# Designing a minibinder against a DUF4268 domain

How can a small protein cover aromatic and aliphatic side chains while also satisfying the charged ones around them? That is the problem at this site on the DUF4268 domain-containing protein from Muriicola sp. All structures and binding outcomes here are computational estimates, and none has been measured.

Target sequence: MFSKKESKELRELFWTSFGKSYPRKWMLYRTGISGVNLKFHFDLKKAMVSLDLEGIDPTRLSIIWERLISLQTLLRSEYLTDASYDPEHLLESKKQIKRIYVKKEGLCIHDKNTWQEAMSFLNDHMSILEEFVKEHAEIIDP

Starting binder, 65 residues: MEVSIREFSDDDSDEALYLLEADGDLFIVIIPYNPDSYDSDYDEVEFFEDADEALEFIEEYLESR

Folding the sequences together gives this model.
Amino acid sequence: MFSKKESKELRELFWTSFGKSYPRKWMLYRTGISGVNLKFHFDLKKAMVSLDLEGIDPTRLSIIWERLISLQTLLRSEYLTDASYDPEHLLESKKQIKRIYVKKEGLCIHDKNTWQEAMSFLNDHMSILEEFVKEHAEIIDP
Amino acid sequence: MEVSIREFSDDDSDEALYLLEADGDLFIVIIPYNPDSYDSDYDEVEFFEDADEALEFIEEYLESR
């Protein structure tokens, strides 16, 4: 059981250690496609990478989402076998977004014994997700 | 590893962002998920190659709130 301060210190240590271990220029909010952001997640239960579709005009958002759905078979067969699609993901702020993600359960940011596996998962899957976005950007955002 | 931490906040809000600098060559912005959230224990993170890029992101983020 960890205090808020201890939890914050562990998160800071994890992300700095991850950044030093995998010194890559990640796309994240810099995909070149308005509304499409790639995100790392690591919490008490899982590590996850996601493509979030958010923060743009609803008509434009629907168009991009339909393009991502049209690529679903390709994404799963060539890139991320276990990719899941959540068209109505509710953020903690109650804002609704669309999310494509892969996750690995049983990894805990408060448990350093799981950190190496979490870092490997995050690095490997974000690298693949970024390649997907790069290779198919013209289809995703025509 | 030498890590420094700077806090940035909007004068009209108690929300804060944190810029971590490790060894002068790793720059991470941590965006704590809404401090009024009841059960969130995750942050959004962004990685940058230099401080200017990170500071520009922070400025844009705070202006968009």

Mutations always belong to the binder. Each variant is built on and compared with the reference, the best design so far, which at first is the starting binder.

## Strand 4 and its surroundings

What happens with I5Y, Y18R and F47L? The variant comes out behind in the prediction, with no reliable placement on the target. In the reference, strand 4's F47 lies against target W15, F18, G19, W26, L28 and F40, a pocket leucine may underfill. Y18R also puts a positive charge beside target K8, while I5 only grazes target E12.

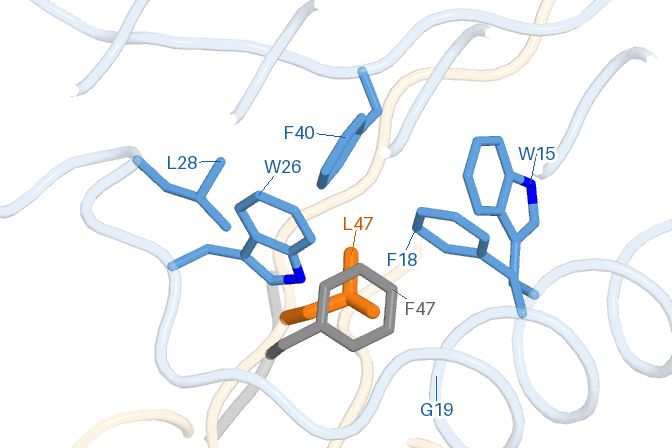
F47L near target W15, F18, W26 and F40, with the old side chain gray, the new one orange and target residues blue. Only one of the repeated predictions is pictured each time, with dashes for its possible hydrogen bonds; a bond that most other predictions lack is treated as absent in the text.

Do P35D and E60D matter? The prediction is essentially unchanged, and the reference stays. Neither the loop position nor the helix position keeps a lasting contact with the target, before or after.

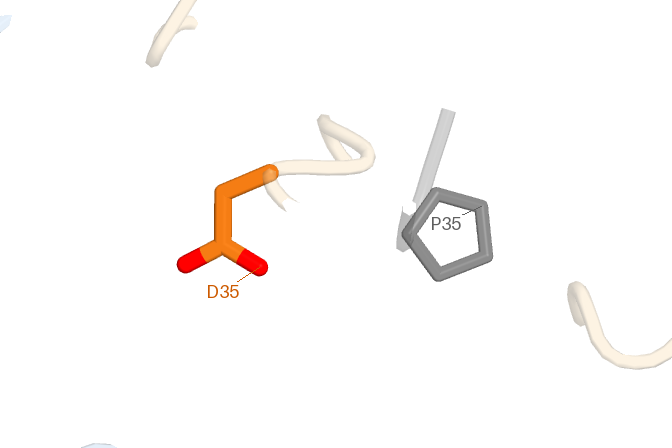
P35D, with the old binder overlaid on the new pose and no target residue close enough to draw.

How do D23M, F47M and F48L fare? They are predicted to destabilize the complex greatly, leaving its geometry uncertain. Methionine cannot form loop residue D23's salt bridge with target K20, or reproduce F47's flat ring. F48 only brushes target R30, so the other two mutations are likelier causes.

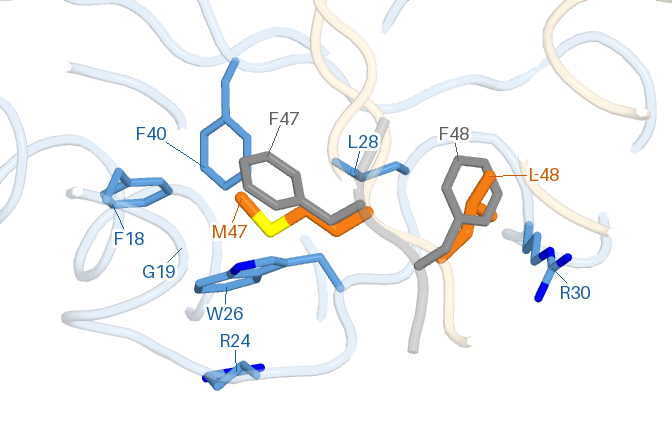
F47M and F48L near target F18, W26, R30 and F40.

What about M1R, A22P and E46Q? This is expected to be a weaker binder, with no dependable pose. M1 rests on target T16 and K20, where arginine may be repelled. Proline could distort strand 2, and glutamine removes the charge from E46, which lies against target Y29.

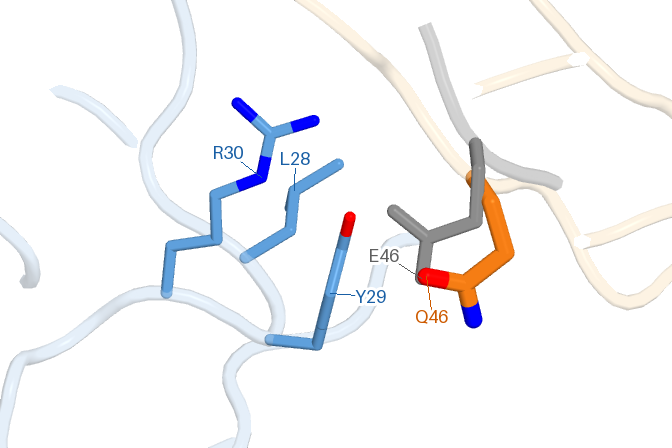
E46Q near target L28, Y29 and R30.

And Y33P, D43E and F47I together? The variant falls far behind in the prediction and cannot be docked with confidence. Y33 hydrogen-bonds to the backbone of target E92 and S93, and D43 pairs with target R11. Glutamate keeps that charge, but branched isoleucine may fit F47's broad pocket poorly.

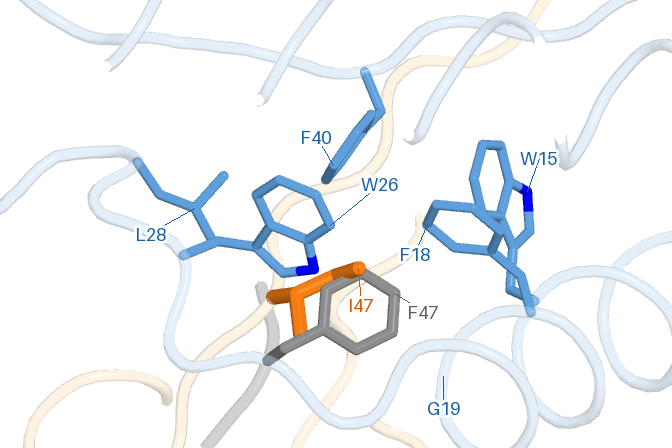
F47I near target W15, F18, W26 and F40.

## Strand 3 and the flanking positions

What do A22S and L26Q do? Together they are predicted to destabilize the complex, and the pose becomes doubtful. A22 is only marginally near target K20, but strand 3's L26 covers target T16, G19 and K20. A polar amide may suit that snug contact less well than leucine.

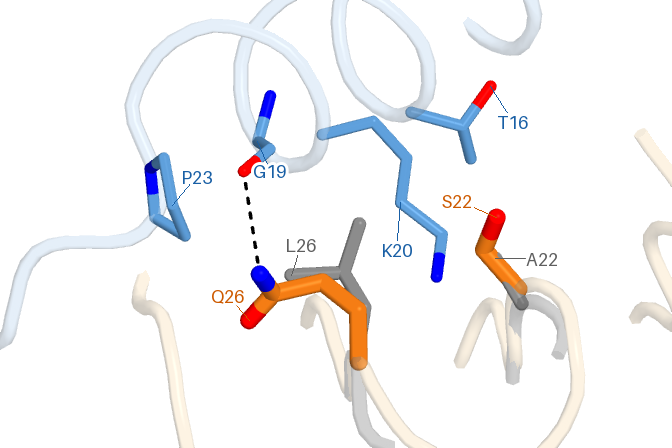
L26Q and A22S near target T16, G19 and K20.

How does the binder take F48V and E53I? It is expected to bind much more weakly, with no settled orientation. Both original residues merely skim target R30, so their contacts do not explain the size of the loss. An effect on the binder's own fold is possible.

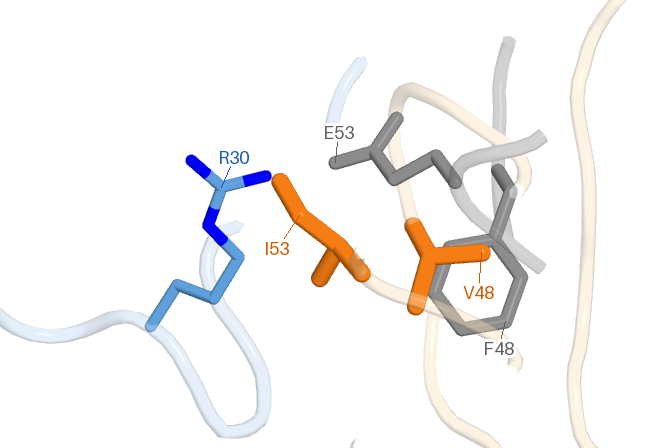
F48V and E53I near target R30.

Where do L26F and D39K lead? The prediction puts this variant far behind and offers no trustworthy pose. Phenylalanine may be too bulky for leucine's place against the target helix at G19. D39K reverses a loop charge that has only slight contact with target E92.

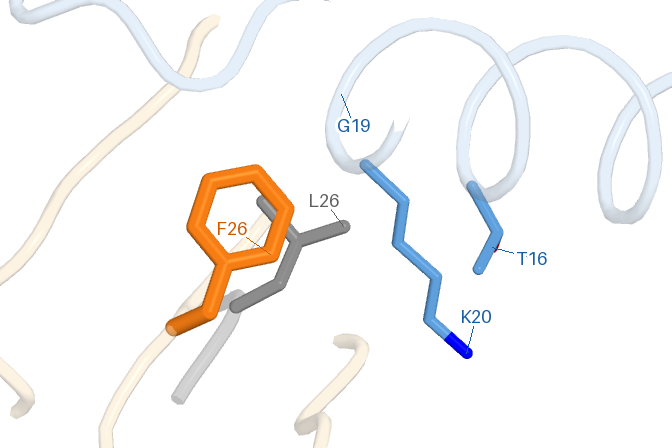
L26F near target T16, G19 and K20.

What follows from L26S and Y33N? A large destabilization is predicted, and the binding mode is unresolved. Serine would leave much of L26's patch on target T16, G19 and K20 uncovered. Y33N also removes the ring beside target E92 and S93, though its share of the loss is unknown.

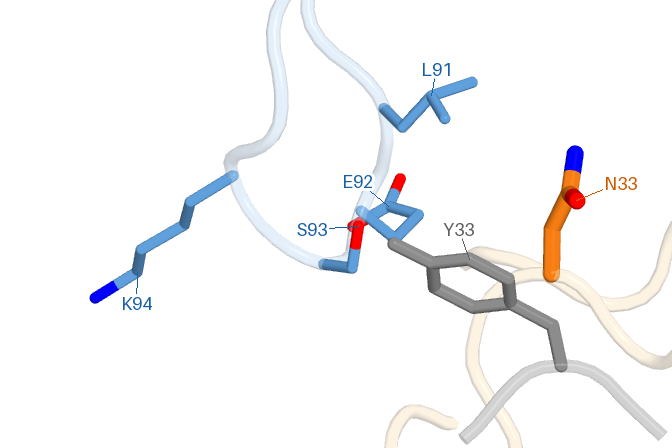
Y33N near target L91, E92, S93 and K94.

What is the effect of I28T and S40Y? The variant comes out behind in the prediction, its placement unclear. I28 sits against target W15 and T16, and threonine offers less nonpolar surface there. S40Y adds bulk in a loop that hardly reaches target E92.

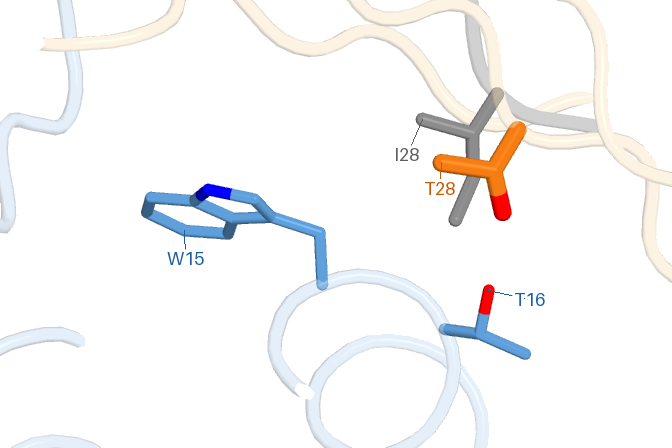
I28T near target W15 and T16.

## The charged rim and the central contacts

How do D23N and E49M perform? They are expected to give a much weaker binder, without a credible pose. Asparagine keeps D23's shape but cannot form its salt bridge with target K20, and E49M removes an acid beside target K25. Lost charge complementarity is a plausible cause.

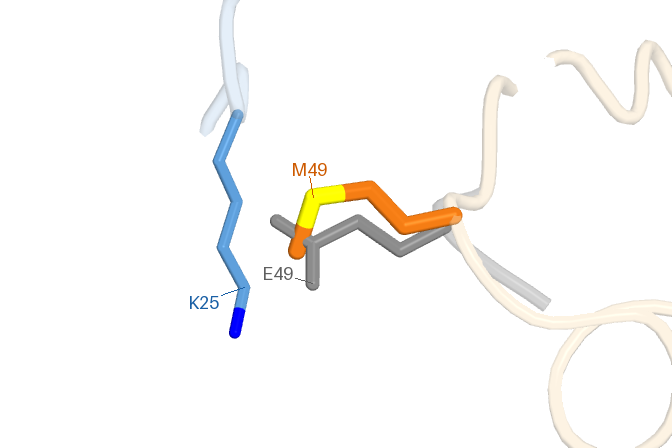
E49M near target K25, with the variant overlaid on the earlier design's pose.

What of S40D and F47Q? The complex is predicted to be far less stable, and its arrangement is uncertain. Glutamine would put a polar group into the pocket formed by target W15, F18, W26 and F40. S40D adds an acid near target E92, where serine makes little contact.

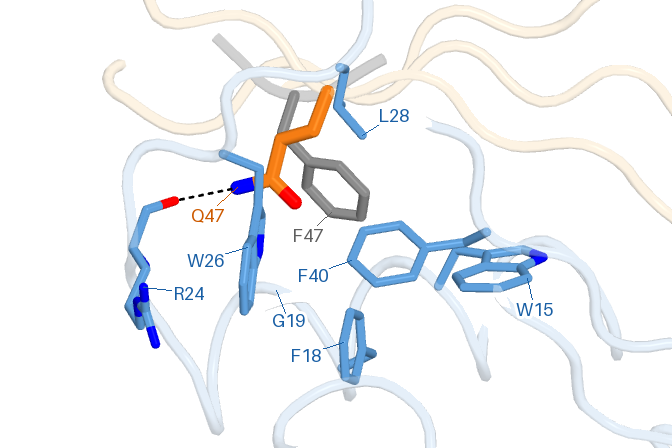
F47Q near target W15, F18, W26 and F40.

What comes of D25L, Y42I and E44L? This variant trails far behind in the prediction, with no well-defined pose. D25 and E44 form salt bridges with target K20 and K39, respectively, and leucine can make neither. Those losses probably matter more than Y42's glancing contact with target L91.

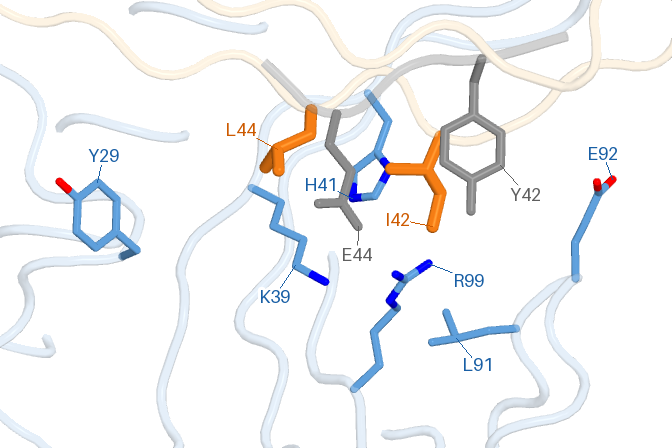
Y42I and E44L near target K39, H41, L91 and R99.

How about L26F, E44K and E49R? Much weaker binding is expected, and no convincing complex emerges. Two acids facing target K39 and K25 become positive, probably turning attraction into repulsion. The larger ring at position 26 may add crowding.

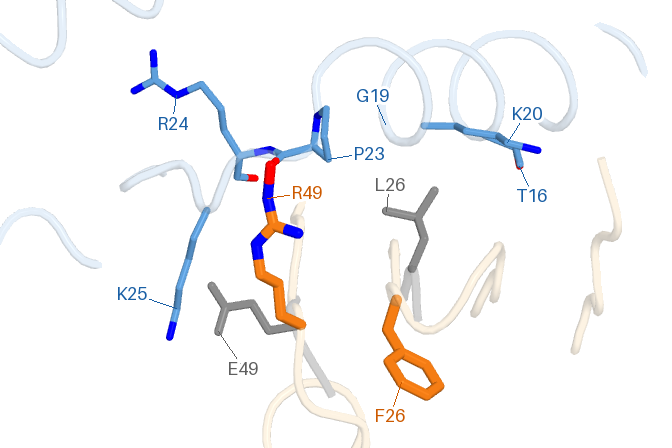
L26F and E49R near target T16, G19, K20 and K25.

What results from I28Y, S40L and F47Y? They are predicted to destabilize the complex severely, leaving the pose in doubt. Tyrosine may crowd I28's spot on target W15 and T16, and its hydroxyl may lack room or a partner in F47's pocket. S40 is peripheral in the reference.

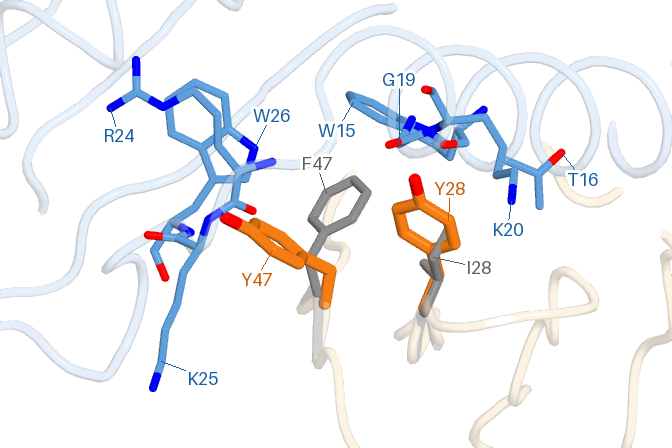
F47Y and I28Y near target W15, T16, G19 and W26, with the variant overlaid on the earlier design's pose.

## The N-terminus and the approach to strand 4

What happens with E2Y, I5V and Y33P? The variant comes out ahead in the prediction and becomes the reference, carrying all three mutations forward. Position 2 still has no steady target contact, and V5 lightly brushes target K8 as well as E12. P33 gives up tyrosine's hydrogen bonds to target E92 and S93 and only grazes E92. These contacts do not explain the gain, but they suggest Y33 is dispensable.

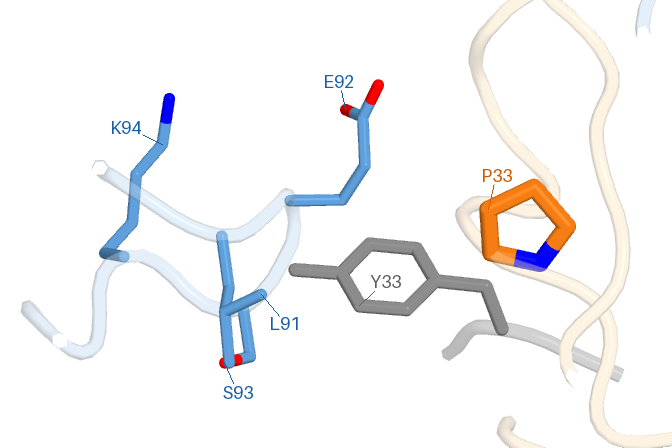
Y33P near target L91, E92, S93 and K94.

What do P33L and D43E do to this reference? They are expected to make a much stronger binder, and both are kept. L33 has no lasting target contact. E43 retains aspartate's packing and salt bridge with target R11 and adds a hydrogen bond to target W15, plausibly through its longer reach.

Nearby, binder Y38 now meets target L44, while binder D41 gains a hydrogen bond to target H89 and a salt bridge with target R99. Replacing proline may let this loop settle differently, but neither mutation can be credited alone. D43E and Y33P also appear in the earlier setback with F47I, which points suspicion there toward F47I.

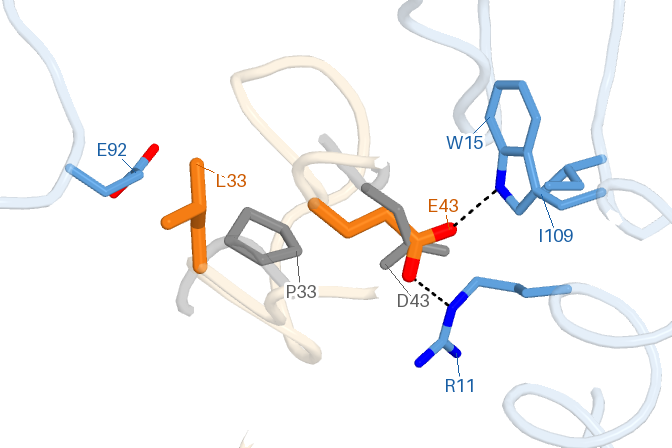
D43E and P33L near target R11, W15, E92 and I109.

## The whole interface

The best design is this last variant, which differs from the start by E2Y, I5V, Y33L and D43E. It comes out far ahead of the start in the prediction, with a confidently modelled interface.

Final sequence: MYVSVREFSDDDSDEALYLLEADGDLFIVIIPLNPDSYDSDYEEVEFFEDADEALEFIEEYLESR

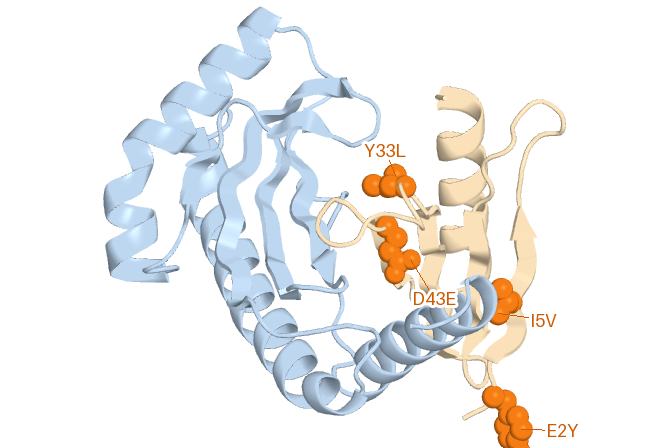
The final complex, with the target pale blue, the binder pale orange and side chains that differ from the start as orange spheres.

What does this target want from a binder? The predictions favor a nonpolar center: phenylalanine at binder position 47 for the aromatic pocket, with a backbone hydrogen bond to target R30, and medium-sized aliphatic residues at 26 and 28 against the helix carrying target W15 and T16. Every variant altering these positions falls behind, though always with other mutations present.

Around that center, the predictions favor acids: binder D23 and D25 for target K20, E43 for target R11 and W15, E44 for target K39, and E49 beside target K25. In the final model, binder D41 and E53 also pair with target R99 and R30. Position 33 need not grip the target. The changes to avoid are resizing the central side chains, making them polar, and neutralizing or reversing the acids that face the target's lysines.